# A minibinder against an actinomycete helix-turn-helix protein

Target, a helix-turn-helix protein from Actinomycetes: MPHDSGDRPFATEEEAKALASAVRIRILRLCLDTALTNKQIAQRMEMNPATVLHHVRKLVATDFLAAEPARTGARGAKEIPYRATGRSWRIRLEPQFHSTLSKVMVAAFIAEFPEEPEPSTFMRRLGVRLTDAEYTELCDRLSNVLAEYVNRTSSSEPDAKPYSIFTTVHSDNGRERSLPGDTE

Starting design, a 63-residue minibinder: SSSIRIIQLLAQLFEAIADFEEFLEDNPGGDGSEETRKMAEAMLKEIRKILAKLMRALAQEQQ

The predicted pose of the binder on its target:
């Protein structure tokens, strides 16, 4: 997940645009710890392979996805597996791309959420009122918790399961104390 | 649930349209190439496929 790291140069426009697609975000997540061929990506996403190749090319051109050495497929045809490089975790985006990225990440979450969620799915909704300082502190604490898992070596245990975590703290304008028109 | 599926199909439809718009911006004026034309056709086919899935899901909701 992109975040501000202060010391790194901002992403180029091409790099920012490459991340501005829910489809491309999902491709990166599918290829996180497993290299997949274009055919395998298309099958998992239930998409036309030609359309997937378009997205794969954009991600390879920006080095968010890397081609691995070709391998021989079942019919003797050469197949190119692709793996996420991890650059999308460390990239810094200029503020003008933040709104688009937020929309893209919500769309990617909707696309990934199971149609039939397991009963154990962890779900929380909380409404709060925070000062600017309290908002910053909350976001910092959430970032620190998530960072423990971003840098953690992936479990190799046979019973380890893939999970996705999506977290946001966003404005809730419908709960403003005074809205235009309320005093009328 | 069928409500979650309909929402997901709507999101997929909008994303497929956005992908097509991005492709058109990257290929202004159409260069007349067979490759560009085939990609545009594939993207339109993807949009129609999602729309068909959405229409089937909506039909099931009425039952």
């Amino acid at each position: 997940m992109p975040h501000d790291s202060g010391d790194r140069p901002f992403a180029t426009e091409e790099e920012a645009k490459a991340l501005a697609s829910a489809v491309r975000i999902r491709i990166l997540r599918l290829c996180l710890d497993t290299a997949l061929t274009n055919k395998q990506i298309a099958q998992r996403m239930e998409m036309n392979p030609a359309t997937v190749l378009h997205h794969v090319r954009k991600l390879v051109a920006t080095d968010f996805l890397a081609a691995e050495p070709a391998r021989t497929g079942a019919r003797g045809a050469k197949e190119i597996p692709y793996r996420a490089t991890g650059r999308s975790w460390r990239i810094r985006l200029e503020p003008q791309f933040h709104s688009t990225l937020s929309k893209v990440m919500v769309a990617a979450f909707i696309a990934e959420f199971p149609e039939e969620p397991e009963p154990s799915t962890f779900m929380r909704r909380l409404g709060v009122r925070l000062t600017d300082a309290e908002y910053t502190e909350l976001c910092d604490r959430l970032s620190n918790v998530l960072a423990e898992y971003v840098n953690r070596t992936s479990s190799s245990e046979p019973d380890a399961k893939p999970y996705s975590i999506f977290t946001t703290v966003h404005s809730d304008n419908g709960r403003e104390r005074s809205l235009p028109g309320d005093t009328e | 649930s069928s409500s979650i599926r309909i929402i997901q199909l709507l999101a997929q439809l909008f994303e497929a349209i956005a992908d097509f718009e991005e492709f058109l911006e990257d290929n202004p004026g159409g260069d007349g190439s067979e490759e560009t034309r085939k990609m545009a056709e594939a993207m339109l086919k993807e949009i129609r496929k999602i729309l068909a899935k959405l229409m089937r899901a909506l039909a099931q909701e009425q039952q």

The binder's first helix runs from the target's Ile110 and Glu115 toward Arg24, His55 and Lys58. Its second helix lies along the target's Glu46 to Arg57, and both helices meet target His54. All structures and binding outcomes here are computed, and none has been measured. Each step edits the parent, meaning the best design so far.

## Around target Thr51 and Ile110

Step 1. The binding outlook for A11T with M43F is likely positive. On binder helix 1, Ala11 only grazes target Ile110, whereas Thr11 packs against Ala107. On helix 2, Phe43 keeps methionine's contact with target His54 and adds Thr51, though binder Met39 leaves Ala50. Both new side chains plausibly fill space better, so the credit cannot be divided. Both carry forward.

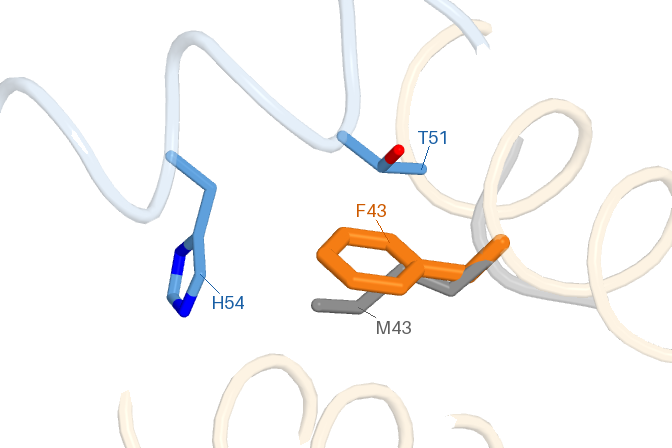
M43F beside target Thr51 and His54, with the old side chain gray, the new one orange and target residues blue. Only one of the repeated predictions is pictured each time, with dashes for its possible hydrogen bonds; the discussion ignores those that don't recur across predictions.

Step 2. Q8W with E46N probably impairs binding severely. In the parent, binder Gln8 hydrogen-bonds to the backbone of target Ile110 and Phe113, while binder Glu46 rests on Met47 and bonds to the Asn48 backbone. The variant has no reliable predicted placement, so either the bulky ring or the shorter, uncharged residue could be responsible.

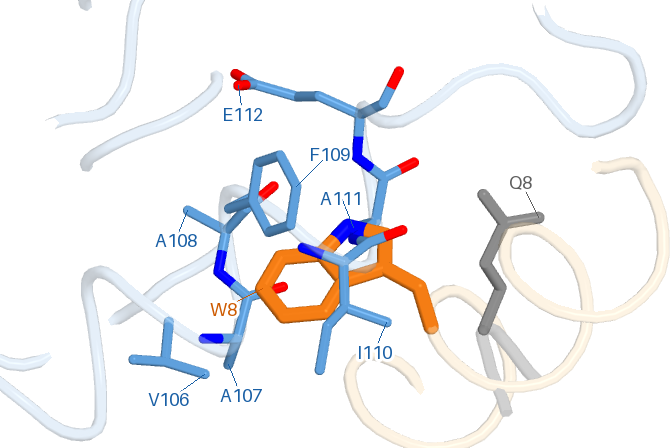
Q8W, with the variant laid onto the parent's pose, near target Val106 to Glu112.

Step 3. The edits are F43G and E46N, and the predicted hold on the target is far looser. Glycine removes the ring that lies on target Thr51 and His54, and tends to destabilize helices. Again the binder cannot be placed with confidence. The shared E46N is a suspect, but neither step isolates it.

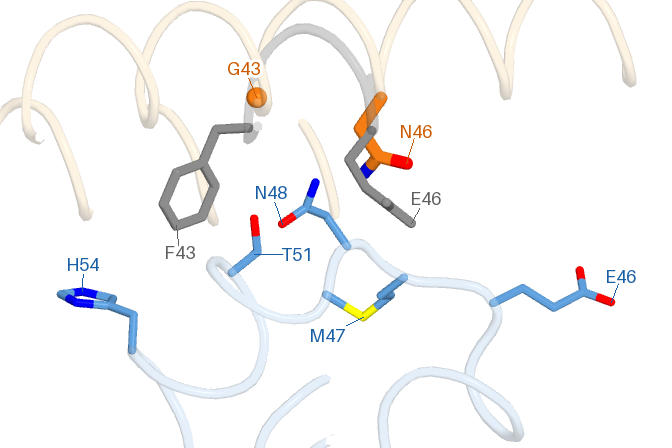
E46N and F43G near target Met47, Asn48, Thr51 and His54.

Step 4. The F43L variant's affinity is estimated to be lower than the parent's. Leucine only brushes target Thr51 and gives up His54, which also loses its hydrogen bond to binder Glu22. Hydrophobicity alone seems insufficient here without the reach of a broad ring.

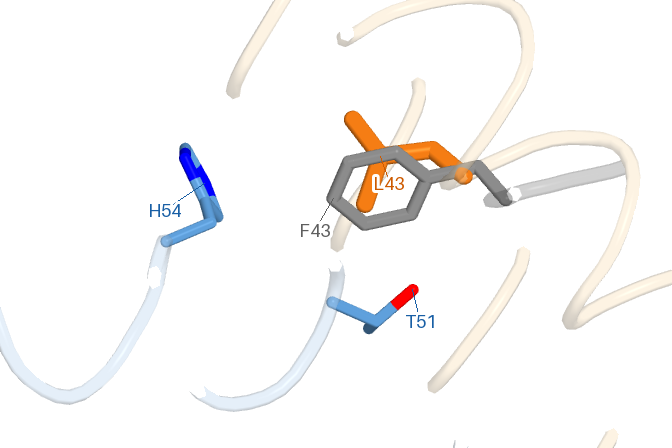
F43L beside target Thr51 and His54.

Step 5. Against the target, E46D makes for a better predicted binder. Binder Asp46 retains the Met47 contact and the Asn48 backbone bond, and now also packs on Asn48 and hydrogen-bonds to Thr51. The shorter side chain appears to position its carboxylate better. Helix 1 gains contacts with target Ile110, Ala107 and Ser21, although its Glu22 loses the His54 bond. Asp46 joins the parent.

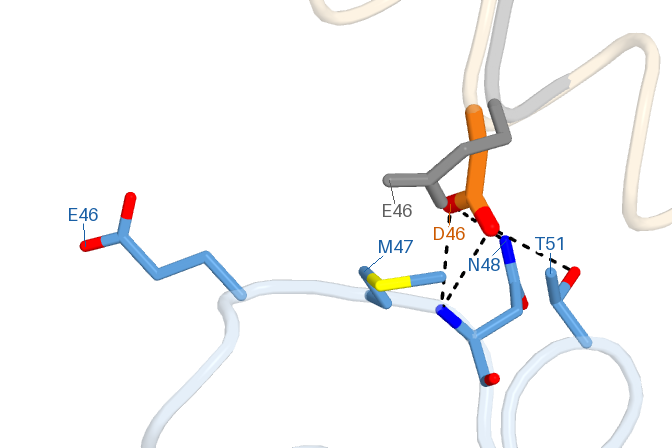
E46D among target Glu46, Met47, Asn48 and Thr51.

Step 6. Q8L and E35W are evaluated together, and the result is a looser binder in the model. Leu8 packs on target Ile110 and Glu115, but its side chain cannot form glutamine's backbone hydrogen bonds. On helix 2, Trp35 gives up the salt bridge to target Arg57 and finds no lasting partner. Either polar loss could explain the decline.

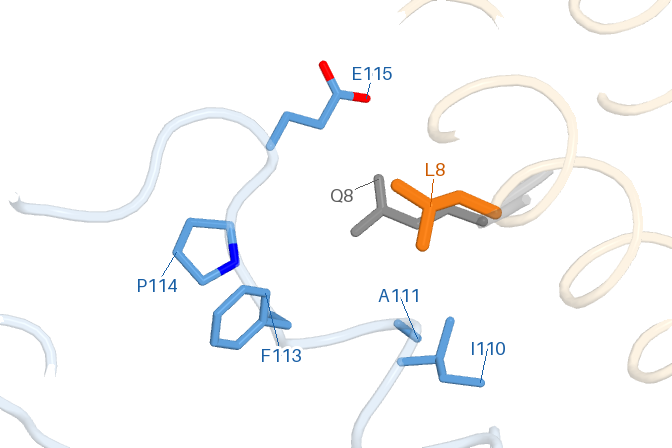
Q8L beside target Ile110, Phe113 and Glu115.

## Along the target helix bearing His54 and Lys58

Step 7. The predicted outlook for D26Q is strongly negative. On helix 1, a salt bridge to target Lys58 becomes a neutral hydrogen bond. Binder Phe23 also leaves His54 and Glu35 loses Arg57, despite small gains elsewhere. The negative charge probably helps seat this whole end of the binder.

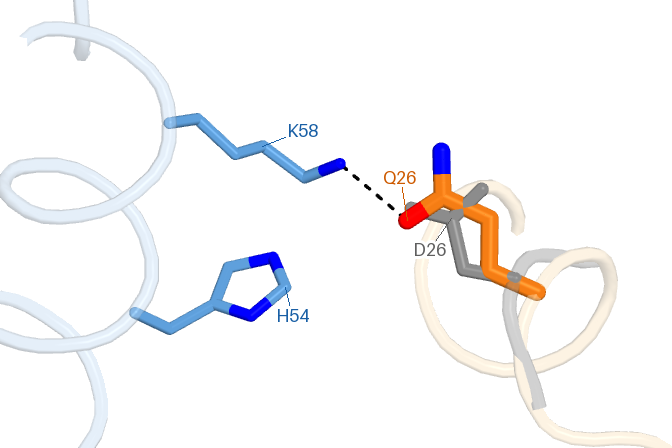
D26Q near target His54 and Lys58.

Step 8. F43L, now on the Asp46 parent, probably impairs binding greatly. Leucine again makes only glancing contact with target Thr51. Binder Phe23 loses His54, Ala42 loses Asn48 and Asp19 loses Ser21, suggesting that the ring supports contacts on both helices.

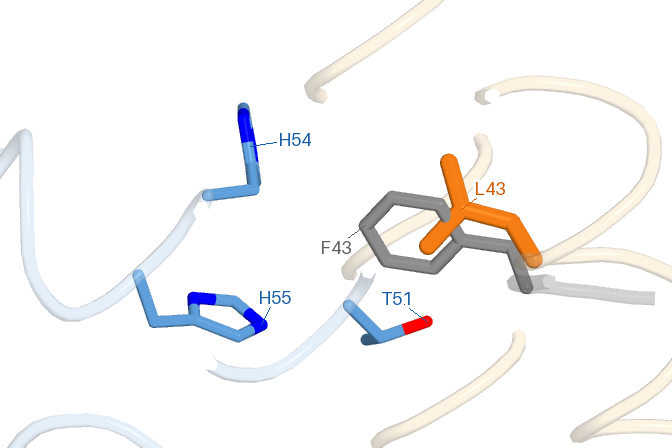
F43L near target Thr51, His54 and His55.

Step 9. With M39S, the modelled hold on the target is looser. Met39 on binder helix 2 packs against target His54, whereas serine makes no persistent contact. It is probably too short to cover this surface.

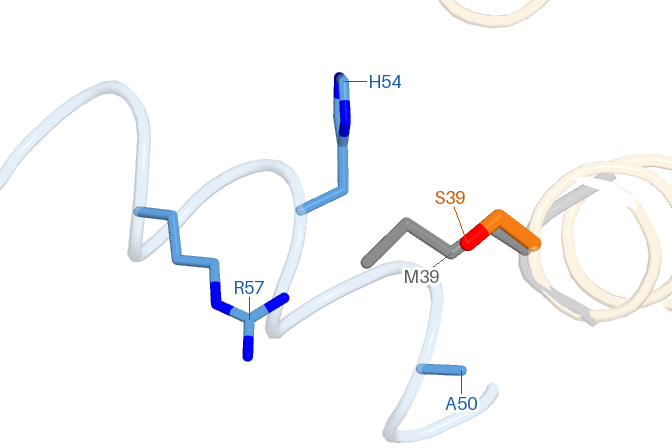
M39S near target Ala50, His54 and Arg57.

Step 10. With I7M and D46N, affinity is estimated to be far below the parent's. Binder residue 7 hardly reaches target Ile110 in either form. Asn46 loses the hydrogen bonds to Asn48 and Thr51 and most of its packing. Asparagine is aspartate's size, so the contacts point to the missing carboxylate, though I7M cannot be ruled out.

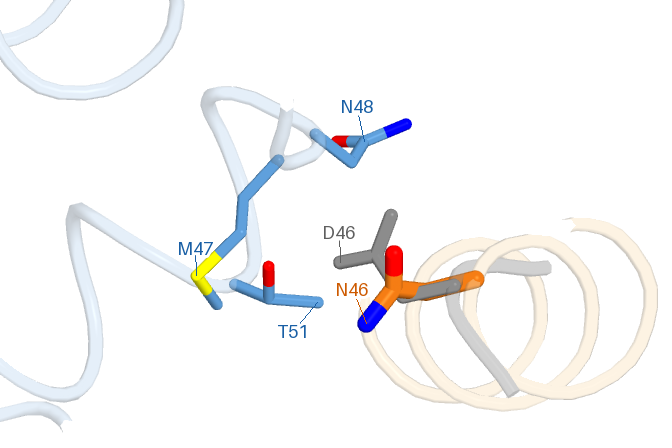
D46N beside target Met47, Asn48 and Thr51.

Step 11. D19S with D46V makes for a much worse predicted binder. On helix 1, Ser19 hydrogen-bonds to target His55 but lacks aspartate's packing there and its bond to Ser21. Val46 has no polar side-chain group and merely skims target Asn48 and Thr51. Binder Ala42 also loses its backbone bond to Thr51. Both edits may contribute.

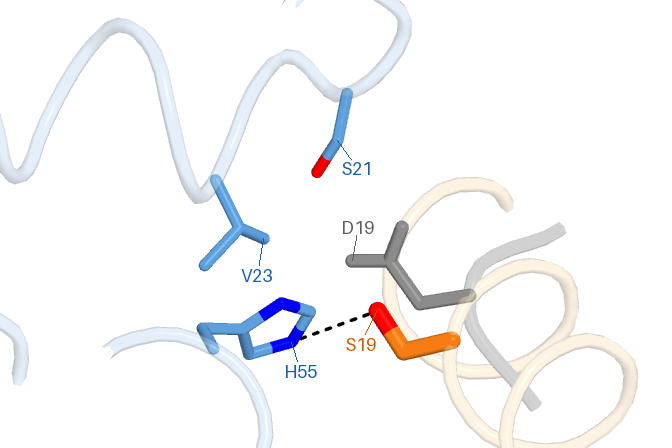
D19S near target Ser21, Val23 and His55.

## The target's Phe113 loop and basic patch

Step 12. Q8K is evaluated alone, and the result is predicted to bind more tightly than the parent. Lys8 keeps the backbone bonds to target Ile110 and Phe113, adds Ala111, and packs on Glu115 as well as Ile110. A target helix ends here, and its exposed carbonyls likely suit a positively charged donor. Binder Ser1 also gains a backbone bond to Glu116. Lys8 is kept.

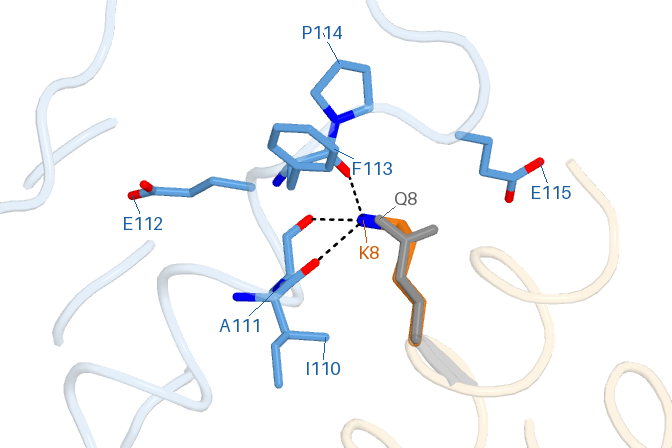
Q8K beside target Ile110, Ala111, Phe113 and Glu115.

Step 13. The binding outlook for E22R is likely very negative. Binder Glu22, on helix 1, forms a salt bridge with target Arg24 and packs on Lys58. Arginine instead brings positive charge close to Arg24. Repulsion may explain why contacts with target His54, His55 and Arg57 also fall away.

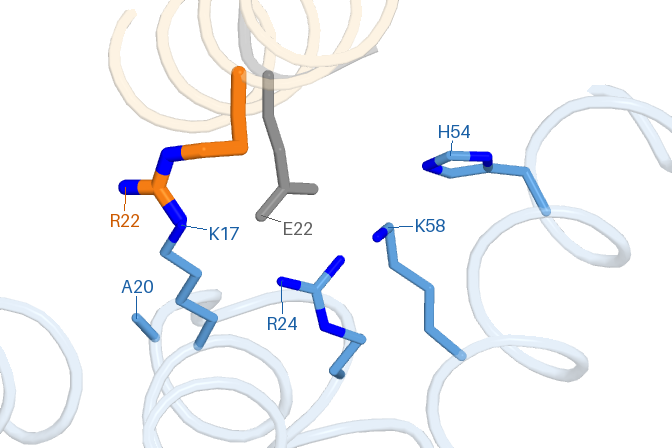
E22R near target Lys17, Arg24 and Lys58.

Step 14. D19E with E22W probably weakens binding sharply. Trp22 packs on target Lys17 and Arg24, while the longer Glu19 takes over the Arg24 salt bridge but loses the hydrogen bond to His55. Binder Phe23 loses His54 and Glu35 loses Arg57. A salt bridge from a new position apparently cannot make up for the rearrangement, though neither edit is isolated.

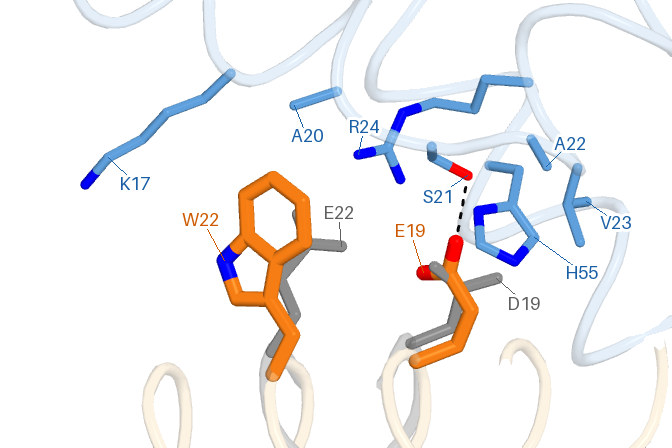
D19E and E22W near target Lys17, Ser21, Arg24 and His55.

Step 15. The edits are I4F and K38M, and the predicted hold is tighter. Near the start of helix 1, Phe4 trades isoleucine's contact with target Pro117 for packing on Phe113 and Glu115. Binder residue 38, on helix 2, has no stable target contact before or after. Binder Met39 now reaches Leu53, and Glu22 bonds to His54 again. Aromatic packing is a plausible cause, but K38M could act indirectly. Both carry forward.

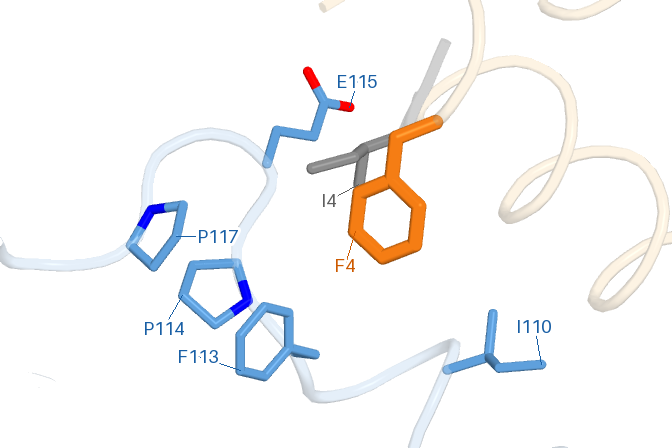
I4F beside target Phe113, Glu115 and Pro117.

Step 16. With D26E and M39F, affinity is estimated to be close to the parent's. Glu26 preserves the salt bridge to target Lys58, and Phe39 extends the packing from Leu53 to Ala50 and His54. Binder Glu22, however, loses His54 and Lys58. Gains and losses may cancel, and the parent stays.

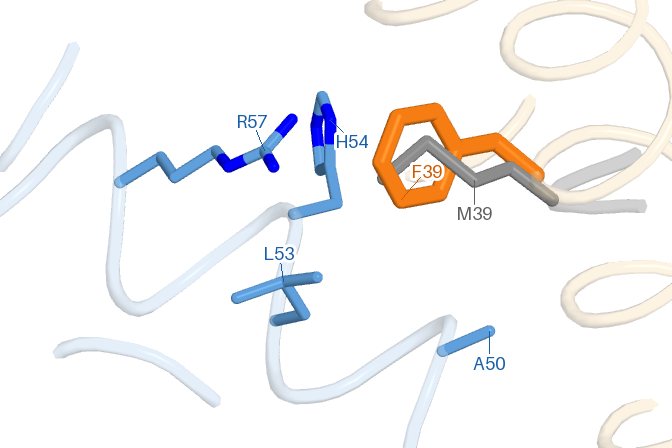
M39F near target Ala50, Leu53, His54 and Arg57.

## The interface as a whole

The best design comes from step 15 and carries I4F, Q8K, A11T, K38M, M43F and E46D. It is predicted to bind far better than the starting design, with a confidently modelled interface.

Final design: SSSFRIIKLLTQLFEAIADFEEFLEDNPGGDGSEETRMMAEAFLKDIRKILAKLMRALAQEQQ

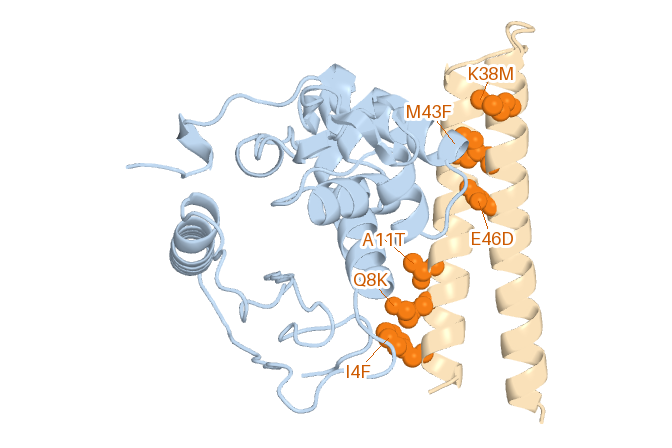
The final complex, with the target pale blue, the binder pale orange and side chains that differ from the start as orange spheres.

At the center, the predictions favor phenylalanine at binder position 43 against target Thr51 and His54, with aspartate at 46 bonding to Asn48 and Thr51. Position 39 suits a large hydrophobic side chain, and Phe23 covers His54 from the other helix.

Facing the target's Arg24 and Lys58, they favor acids at binder positions 22 and 26. Asp19 beside His55 and Glu35 opposite Arg57 also look worth keeping, although both were changed only in pairs. At the other end, they favor lysine at 8 for the target's exposed backbone, with Phe4 and Thr11 supported only through paired edits.

The predictions argue against shrinking binder residue 39 or 43, neutralizing 26, or placing positive charge at 22. Every variant with an uncharged residue at 46, or with leucine or tryptophan at 8, also fares worse, though each carries a second edit.